# Mutations in a minibinder against a helix-turn-helix XRE-family like protein

The starting design is a 90-residue helical minibinder directed at a helix-turn-helix XRE-family like protein, of which the sequence shown may be one domain. All structures and binding outcomes here are computed predictions, not measurements.

Target sequence: MKFKNKLREYRKKQKITQSELAEKSGVSRSTIIAIENEKAEVVKTDTLIKLAKALDAEMKAIFFTQCV

Starting design: SKISKKEIDKLIKENEKILKKYRKKLSENQAEFYEFIINQLKLFKENPTEESRKFNLIVVEVMKLIVKGKLPPSEGIRKILDKVDKLLKA

Predicted complex (target, then binder):
């Protein structure tokens, strides 16, 4: 995923590790790392939704802040 | 409601043309999001999960308005994102 995103910031606000987010969201740790580093090549909508739900935050706030 | 593969393919092509035409009027992030939703519709033809199906139905609804000239692409992006977040809270 090439978008600038705030996944790391939202995860750190909840004081959880990447592994803990993976357990909570059902998204693999490697996918979370790739998204936080803006290096994910293909990201499905389901992945973004799972992460937003796990962080109890809006998908647009985490992943698409600069699109609105 | 169900949308045919032919209708999805036509909508993809029409929105690719609109993105190309409007790219300079969109921010880099808006253009990347528009490309993202077009690509999700290409995947939609093949075995969507229930959540990606709901997302893609919202995308189709808004893209039809964009194609009809009833909604500028920048407002379409905002409407999709708002509707998706509303769906996540329900």
């Amino acid at each position: 995923m090439k978008f600038k995103n705030k996944l790391r910031e939202y995860r750190k606000k909840q004081k959880i590790t990447q592994s803990e987010l993976a357990e909570k969201s059902g998204v693999s740790r490697s996918t979370i790392i790739a998204i936080e580093n803006e290096k994910a090549e293909v990201v499905k909508t389901d992945t973004l939704i799972k992460l937003a739900k796990a962080l109890d935050a809006e998908m647009k706030a985490i992943f698409f802040t600069q699109c609105v | 409601s169900k949308i045919s593969k032919k209708e999805i393919d036509k909508l993809i092509k029409e929105n690719e043309k609109i993105l190309k035409k409007y790219r300079k009027k969109l921010s880099e992030n808006q253009a990347e999001f528009y490309e993202f939703i077009i690509n999700q519709l290409k995947l939609f033809k093949e075995n969507p999960t229930e959540e990606s199906r709901k997302f893609n139905l919202i995308v189709v609804e808004v893209m039809k308005l964009i194609v009809k000239g009833k909604l500028p692409p920048s407002e379409g992006i905002r409407k999709i994102l708002d509707k998706v977040d509303k769906l996540l809270k329900a």

Binder helix 2 sets F33 against target F64 and C67, and F36 against target L48 and F64, while its Q40 hydrogen-bonds to target V43 and T45. Binder T49 and helix 3 meet target D46 and its neighbours. Helix 4 runs along target E58, M59 and K60, with binder D85 bonding to the backbone there. Mutations always refer to the binder.

## 1. E32R, T49Y, D85E

The mutant carrying E32R, T49Y and D85E underperforms the starting design in silico. Originally, E32 touches target F3, T49 hydrogen-bonds to target D46, and D85 bonds to the backbone of target M59 and K60. No reliable binding mode emerges for the mutant, so the responsible change cannot be identified.

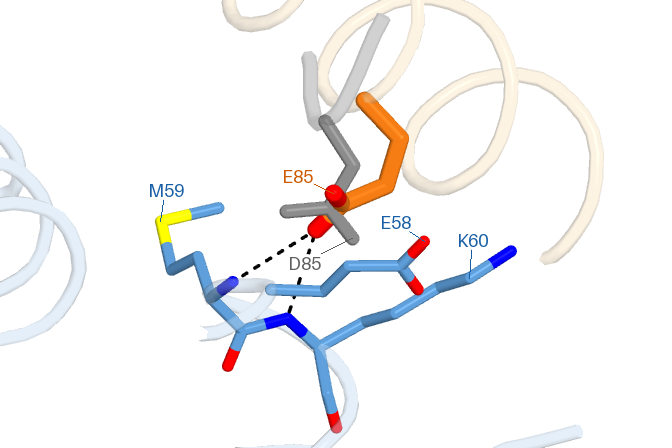
D85E beside target E58, M59 and K60, with the old side chain gray, the new one orange and target residues blue. These views use one predicted model apiece and draw its polar contacts as dashes; only those that persist from model to model count as bonds in the text.

## 2. A31K

The predicted effect of A31K is positive, and this mutant becomes the best design so far. Neither alanine nor lysine at this helix 2 position makes a lasting contact with the target, so the contacts leave the gain unexplained.

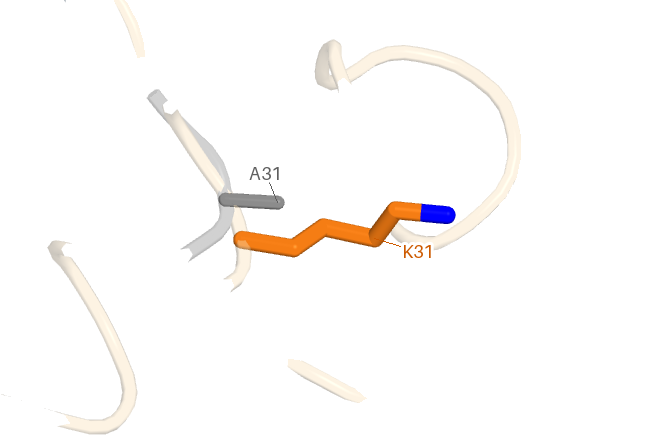
A31K, with no target residue near enough to draw.

## 3. D85E

Alone, D85E underperforms the best design so far in silico and is dropped. Both acids lie against target E58 and K60, close to the like charge of E58. Glutamate makes backbone hydrogen bonds to target M59 and K60, but binder T49 and S52 lose theirs to target D46. The longer side chain may shift the binder at the expense of that second site.

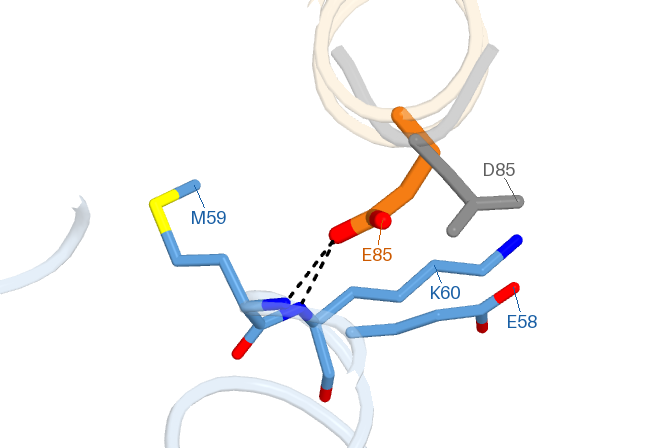
D85E with target E58, M59 and K60.

## 4. E46K

E46K has a positive predicted effect and is retained alongside A31K. This helix 2 position has no persistent target contact with either charge. Elsewhere, binder D85 trades packing on target K60 for packing on M59, which does not clearly account for the gain.

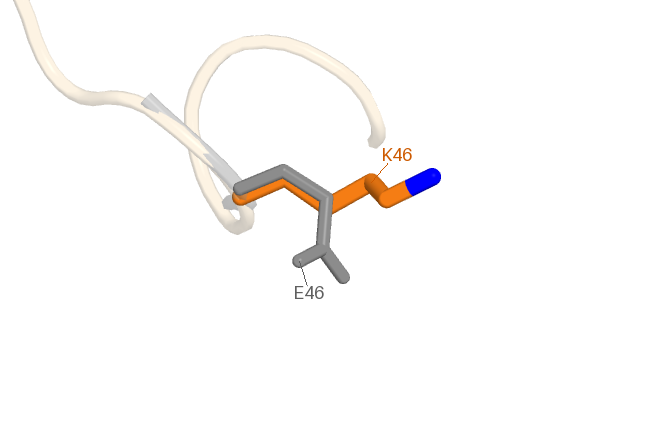
E46K, with no target residue within drawing range.

## 5. F36H, R78L, D82Q

Together, F36H, R78L and D82Q have a strongly negative predicted effect and are discarded. F36 rests against target F3, T45, L48 and F64, whereas histidine touches M1 and hydrogen-bonds to T45. L78 preserves the contact with target V68. Q82 loses the salt bridge to target K60, which binder D85 takes up, and binder Q40 loses its bond to target V43. A polar ring probably suits this hydrophobic patch poorly, although its contribution is not isolated.

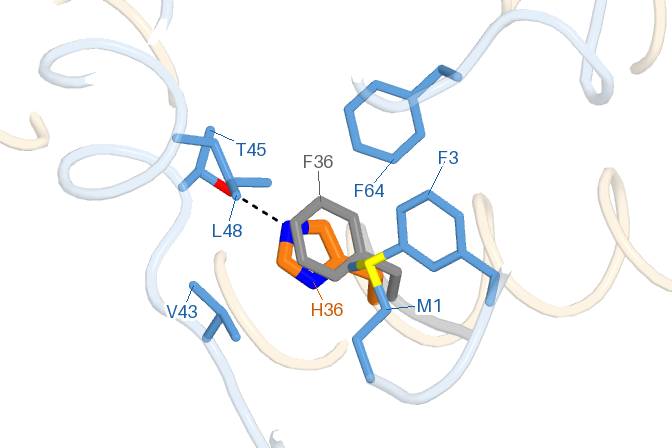
F36H among target M1, F3, V43, T45, L48 and F64.

## 6. E32I, F33H, Q40N

With E32I, F33H and Q40N, the design underperforms by a wide margin in silico, and none is kept. I32 retains contact with target F3 but not K2. H33 still meets target F64 and C67 and adds F3. N40 keeps the backbone bonds to target V43 and T45 but no longer reaches K44. Most contacts survive, so the cost may lie in their quality, such as a polar ring against target F64.

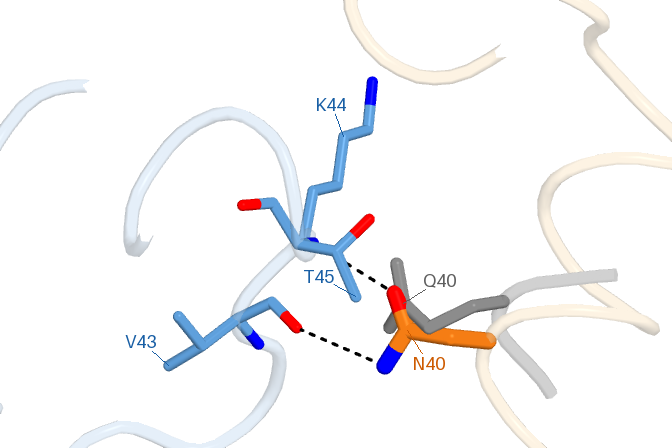
Q40N next to target V43, K44 and T45.

## 7. N29H, N39E, F44Y

The combination of N29H, N39E and F44Y outperforms the best design so far in silico and replaces it. H29 keeps asparagine's packing on target Q66 and C67 and adds a hydrogen bond to Q66. E39 rests on target V42, which N39 only grazes, while position 44 stays out of steady contact. These additions may outweigh packing lost by binder E32, F55 and K89, but no single mutation can be credited.

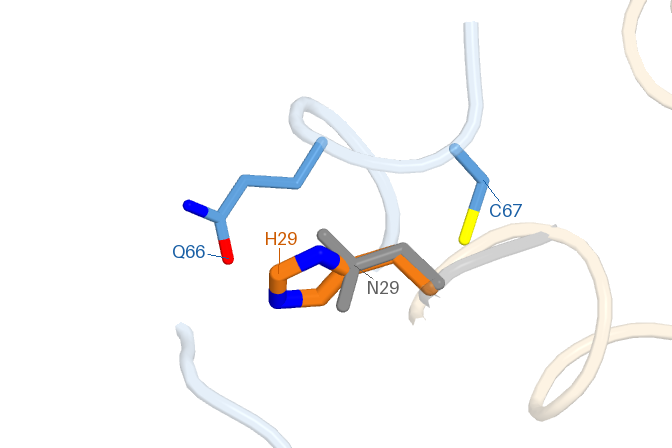
N29H with target Q66 and C67.

## 8. F33H

For F33H alone, the predicted effect is negative, and phenylalanine stays. Histidine keeps target F64 and gains F3 but loses C67. Binder H29 and Q30 also leave target C67, and H29 loses its bond to target Q66. Packing gained elsewhere does not compensate, suggesting that the nonpolar ring helps seat this end of helix 2.

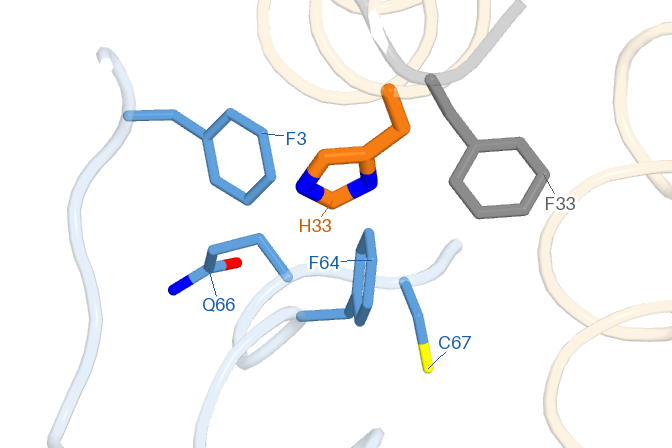
F33H near target F3, F64, Q66 and C67.

## 9. D85A

D85A underperforms severely in silico and is not kept. Aspartate packs against target E58 and M59 and bonds to the backbone of M59 and K60. Alanine only brushes E58, and binder V84 loses target M59 too. Removing the like charge evidently does not make up for leaving so little side chain at this site.

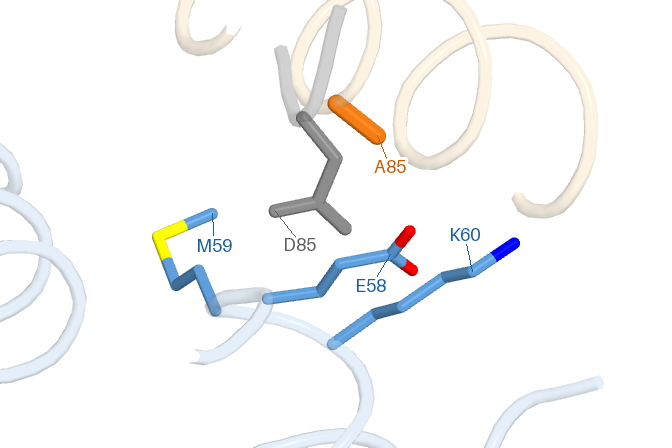
D85A facing target E58, M59 and K60.

## 10. F33Q, F36V, R78P

The predicted effect of F33Q, F36V and R78P is strongly negative, leaving the best design so far unchanged. The phenylalanines together cover target M1, T45, L48, F64 and C67, and R78 touches target V68. The mutant cannot be placed on the target with confidence. Losing both rings and putting proline into helix 4 are each plausible causes.

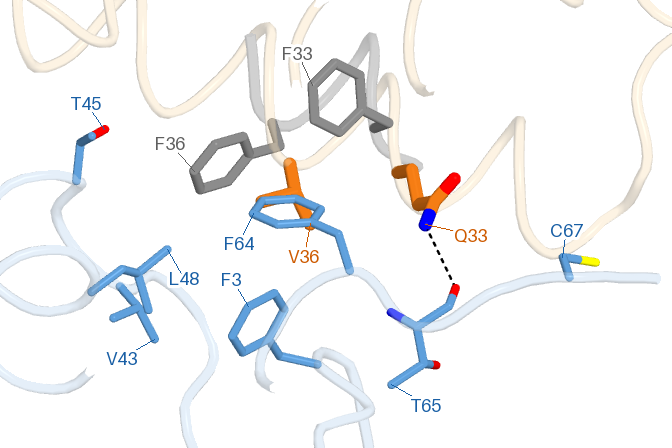
F36V and F33Q with target F3, V43, T45, L48, F64, T65 and C67.

## 11. V60A

V60A outperforms the best design so far in silico and is carried forward. This helix 3 position has no stable target contact before or after. Alanine favors helices more than valine does, which might help, but the interface contacts offer no explanation.

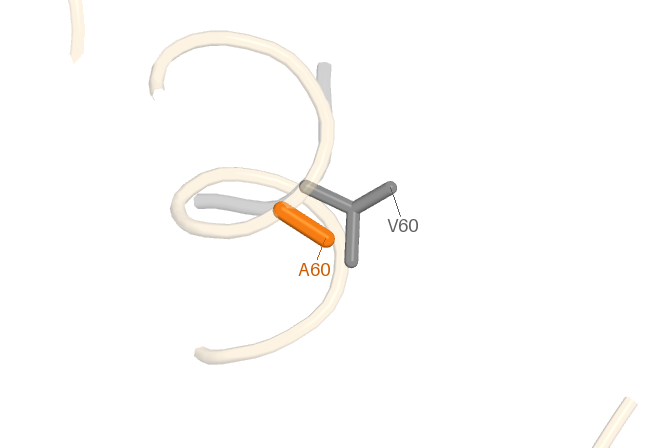
V60A, with no target residue close enough to appear.

## 12. L88F

The predicted effect of L88F is essentially neutral, so it is not adopted here. Leucine, near the end of helix 4, contacts target I49 and K53, and phenylalanine contacts only I49. Either hydrophobic side chain appears adequate.

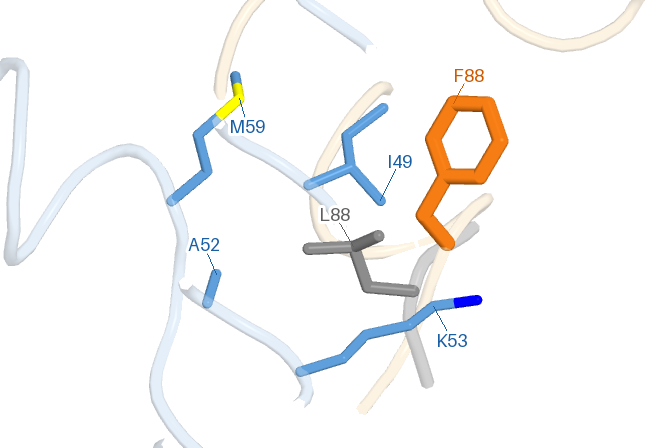
L88F with target I49, A52, K53 and M59.

## 13. E51V, S74A, L88F

Combining E51V, S74A and L88F gives a positive predicted effect, and all three are kept. V51 still packs on target D46, without glutamate's like charge. Position 74 has no steady target contact, F88 again touches target I49, and binder K89 loses its salt bridge to target E58. Since L88F alone is neutral, relief of repulsion at position 51 is a plausible explanation, though S74A or a joint effect could contribute.

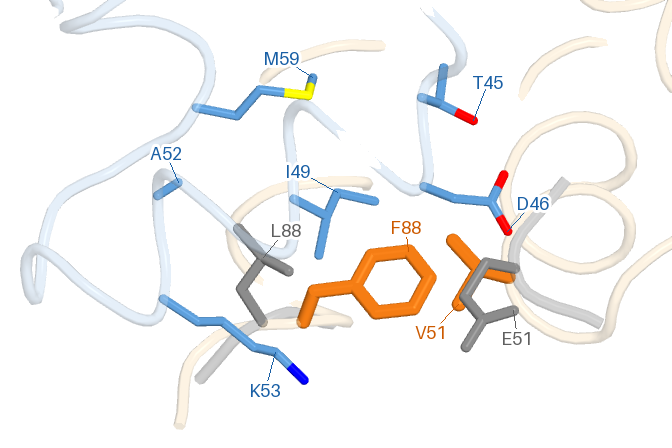
L88F and E51V with target T45, D46, I49, A52, K53 and M59.

## 14. V84Y

V84Y underperforms in silico, so valine remains. Tyrosine keeps the contact with target M59 and extends to T45, while binder F88 gains target K53. The added contacts do not explain the decline; the large ring may fit this part of helix 4 less comfortably.

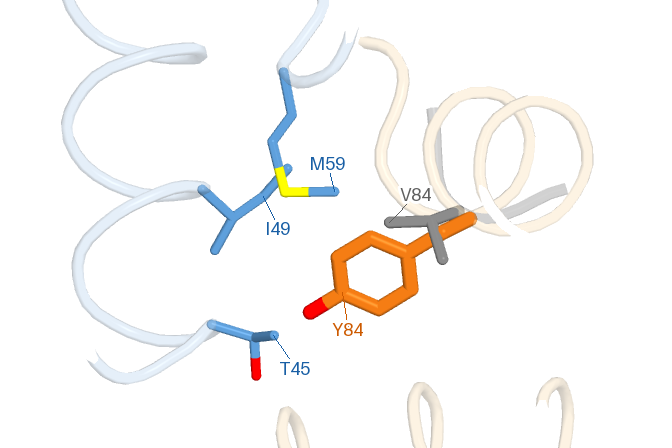
V84Y beside target T45, I49 and M59.

## 15. Q40E, R78Y, D85N

Q40E, R78Y and D85N together have a large negative predicted effect and are set aside. The original residues engage, respectively, the backbone of target V43 and T45, target V68, and the backbone of target M59 and K60. The mutant has no dependable modelled placement. Glutamate lacks glutamine's hydrogen-bond donor, which could matter against backbone, but the mutations are not separated.

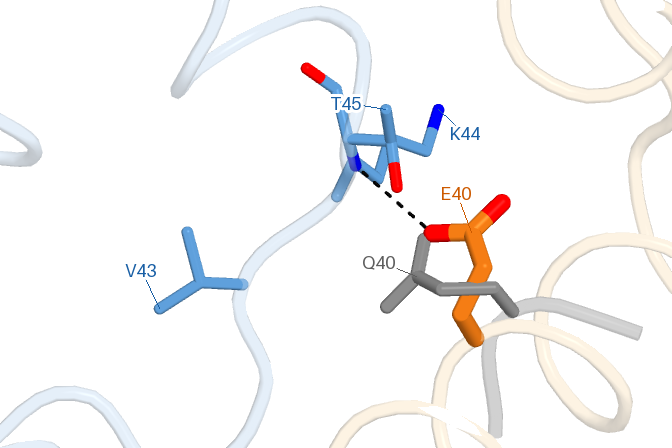
Q40E with target V43, K44 and T45.

## 16. F55S, R78W, L81E

The mutant with F55S, R78W and L81E underperforms heavily in silico and is discarded. Beforehand, F55 lies on target T45, R78 on V68, and L81 on K60 and F64. Afterwards, the binding geometry is uncertain. A charge beside target F64 and the loss of the F55 ring could both disrupt hydrophobic packing.

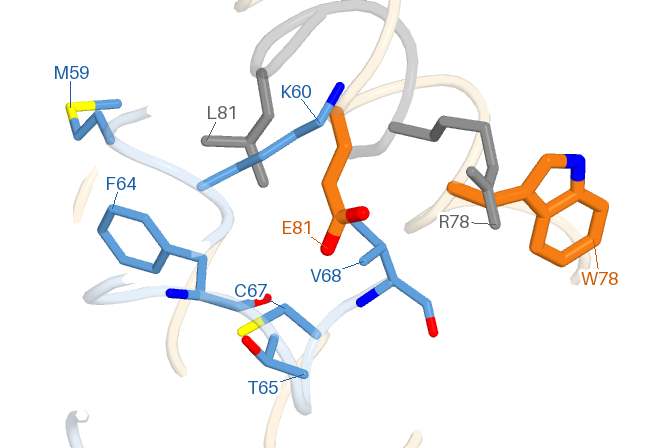
L81E and R78W, overlaid on the earlier design's pose, with target M59, K60, F64, T65, C67 and V68.

## 17. D85H

D85H performs about as well in silico as the best design so far, which keeps its aspartate. Histidine packs on target E58 without the like charge, but gives up target M59 and the backbone hydrogen bonds. Those bonds therefore seem dispensable when, unlike with alanine, enough side chain remains to pack against E58.

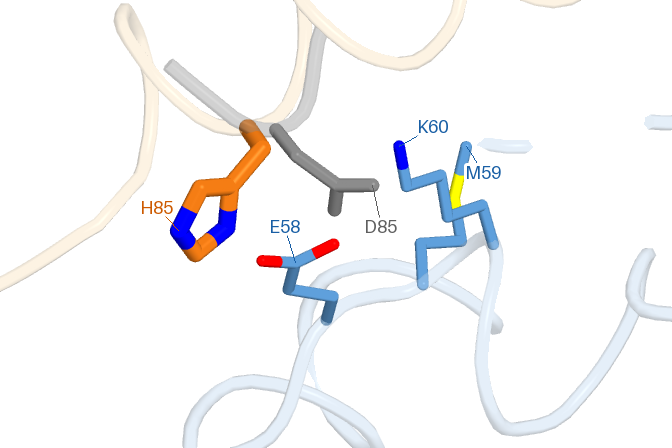
D85H alongside target E58, M59 and K60.

## Final design and target preferences

The best design overall is mutant 13, carrying N29H, A31K, N39E, F44Y, E46K, E51V, V60A, S74A and L88F. It far outperforms the starting design in silico, and its interface is predicted with confidence.

Final design: SKISKKEIDKLIKENEKILKKYRKKLSEHQKEFYEFIIEQLKLYKKNPTEVSRKFNLIVAEVMKLIVKGKLPPAEGIRKILDKVDKLFKA

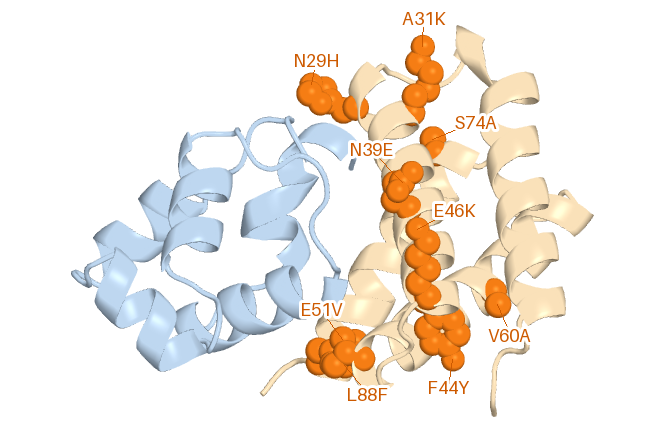
The whole final complex, with the target pale blue, the binder pale orange and side chains that differ from the start as orange spheres.

The predictions favor hydrophobic cover for target L48, F64 and C67, supplied by binder F33, F36 and L81. Only F33 is tested alone. Around this patch, the favored design uses glutamine at binder position 40 to bond to the backbone of target V43 and T45, histidine at 29 for target Q66, and D82 to pair with target K60. Beside target D46, it places hydrogen-bonding T49 and uncharged V51. These preferences are inferred from contacts and combined mutations.

On helix 4, the predictions favor compact valine at 84, aspartate or histidine at 85, and leucine or phenylalanine at 88. They disfavor histidine at 33, tyrosine at 84, and alanine or glutamate at 85, as well as the tested combinations that replace F36, Q40 or L81. Positions away from the target also merit attention, since A31K, E46K and V60A each improve predicted binding without a steady contact of their own.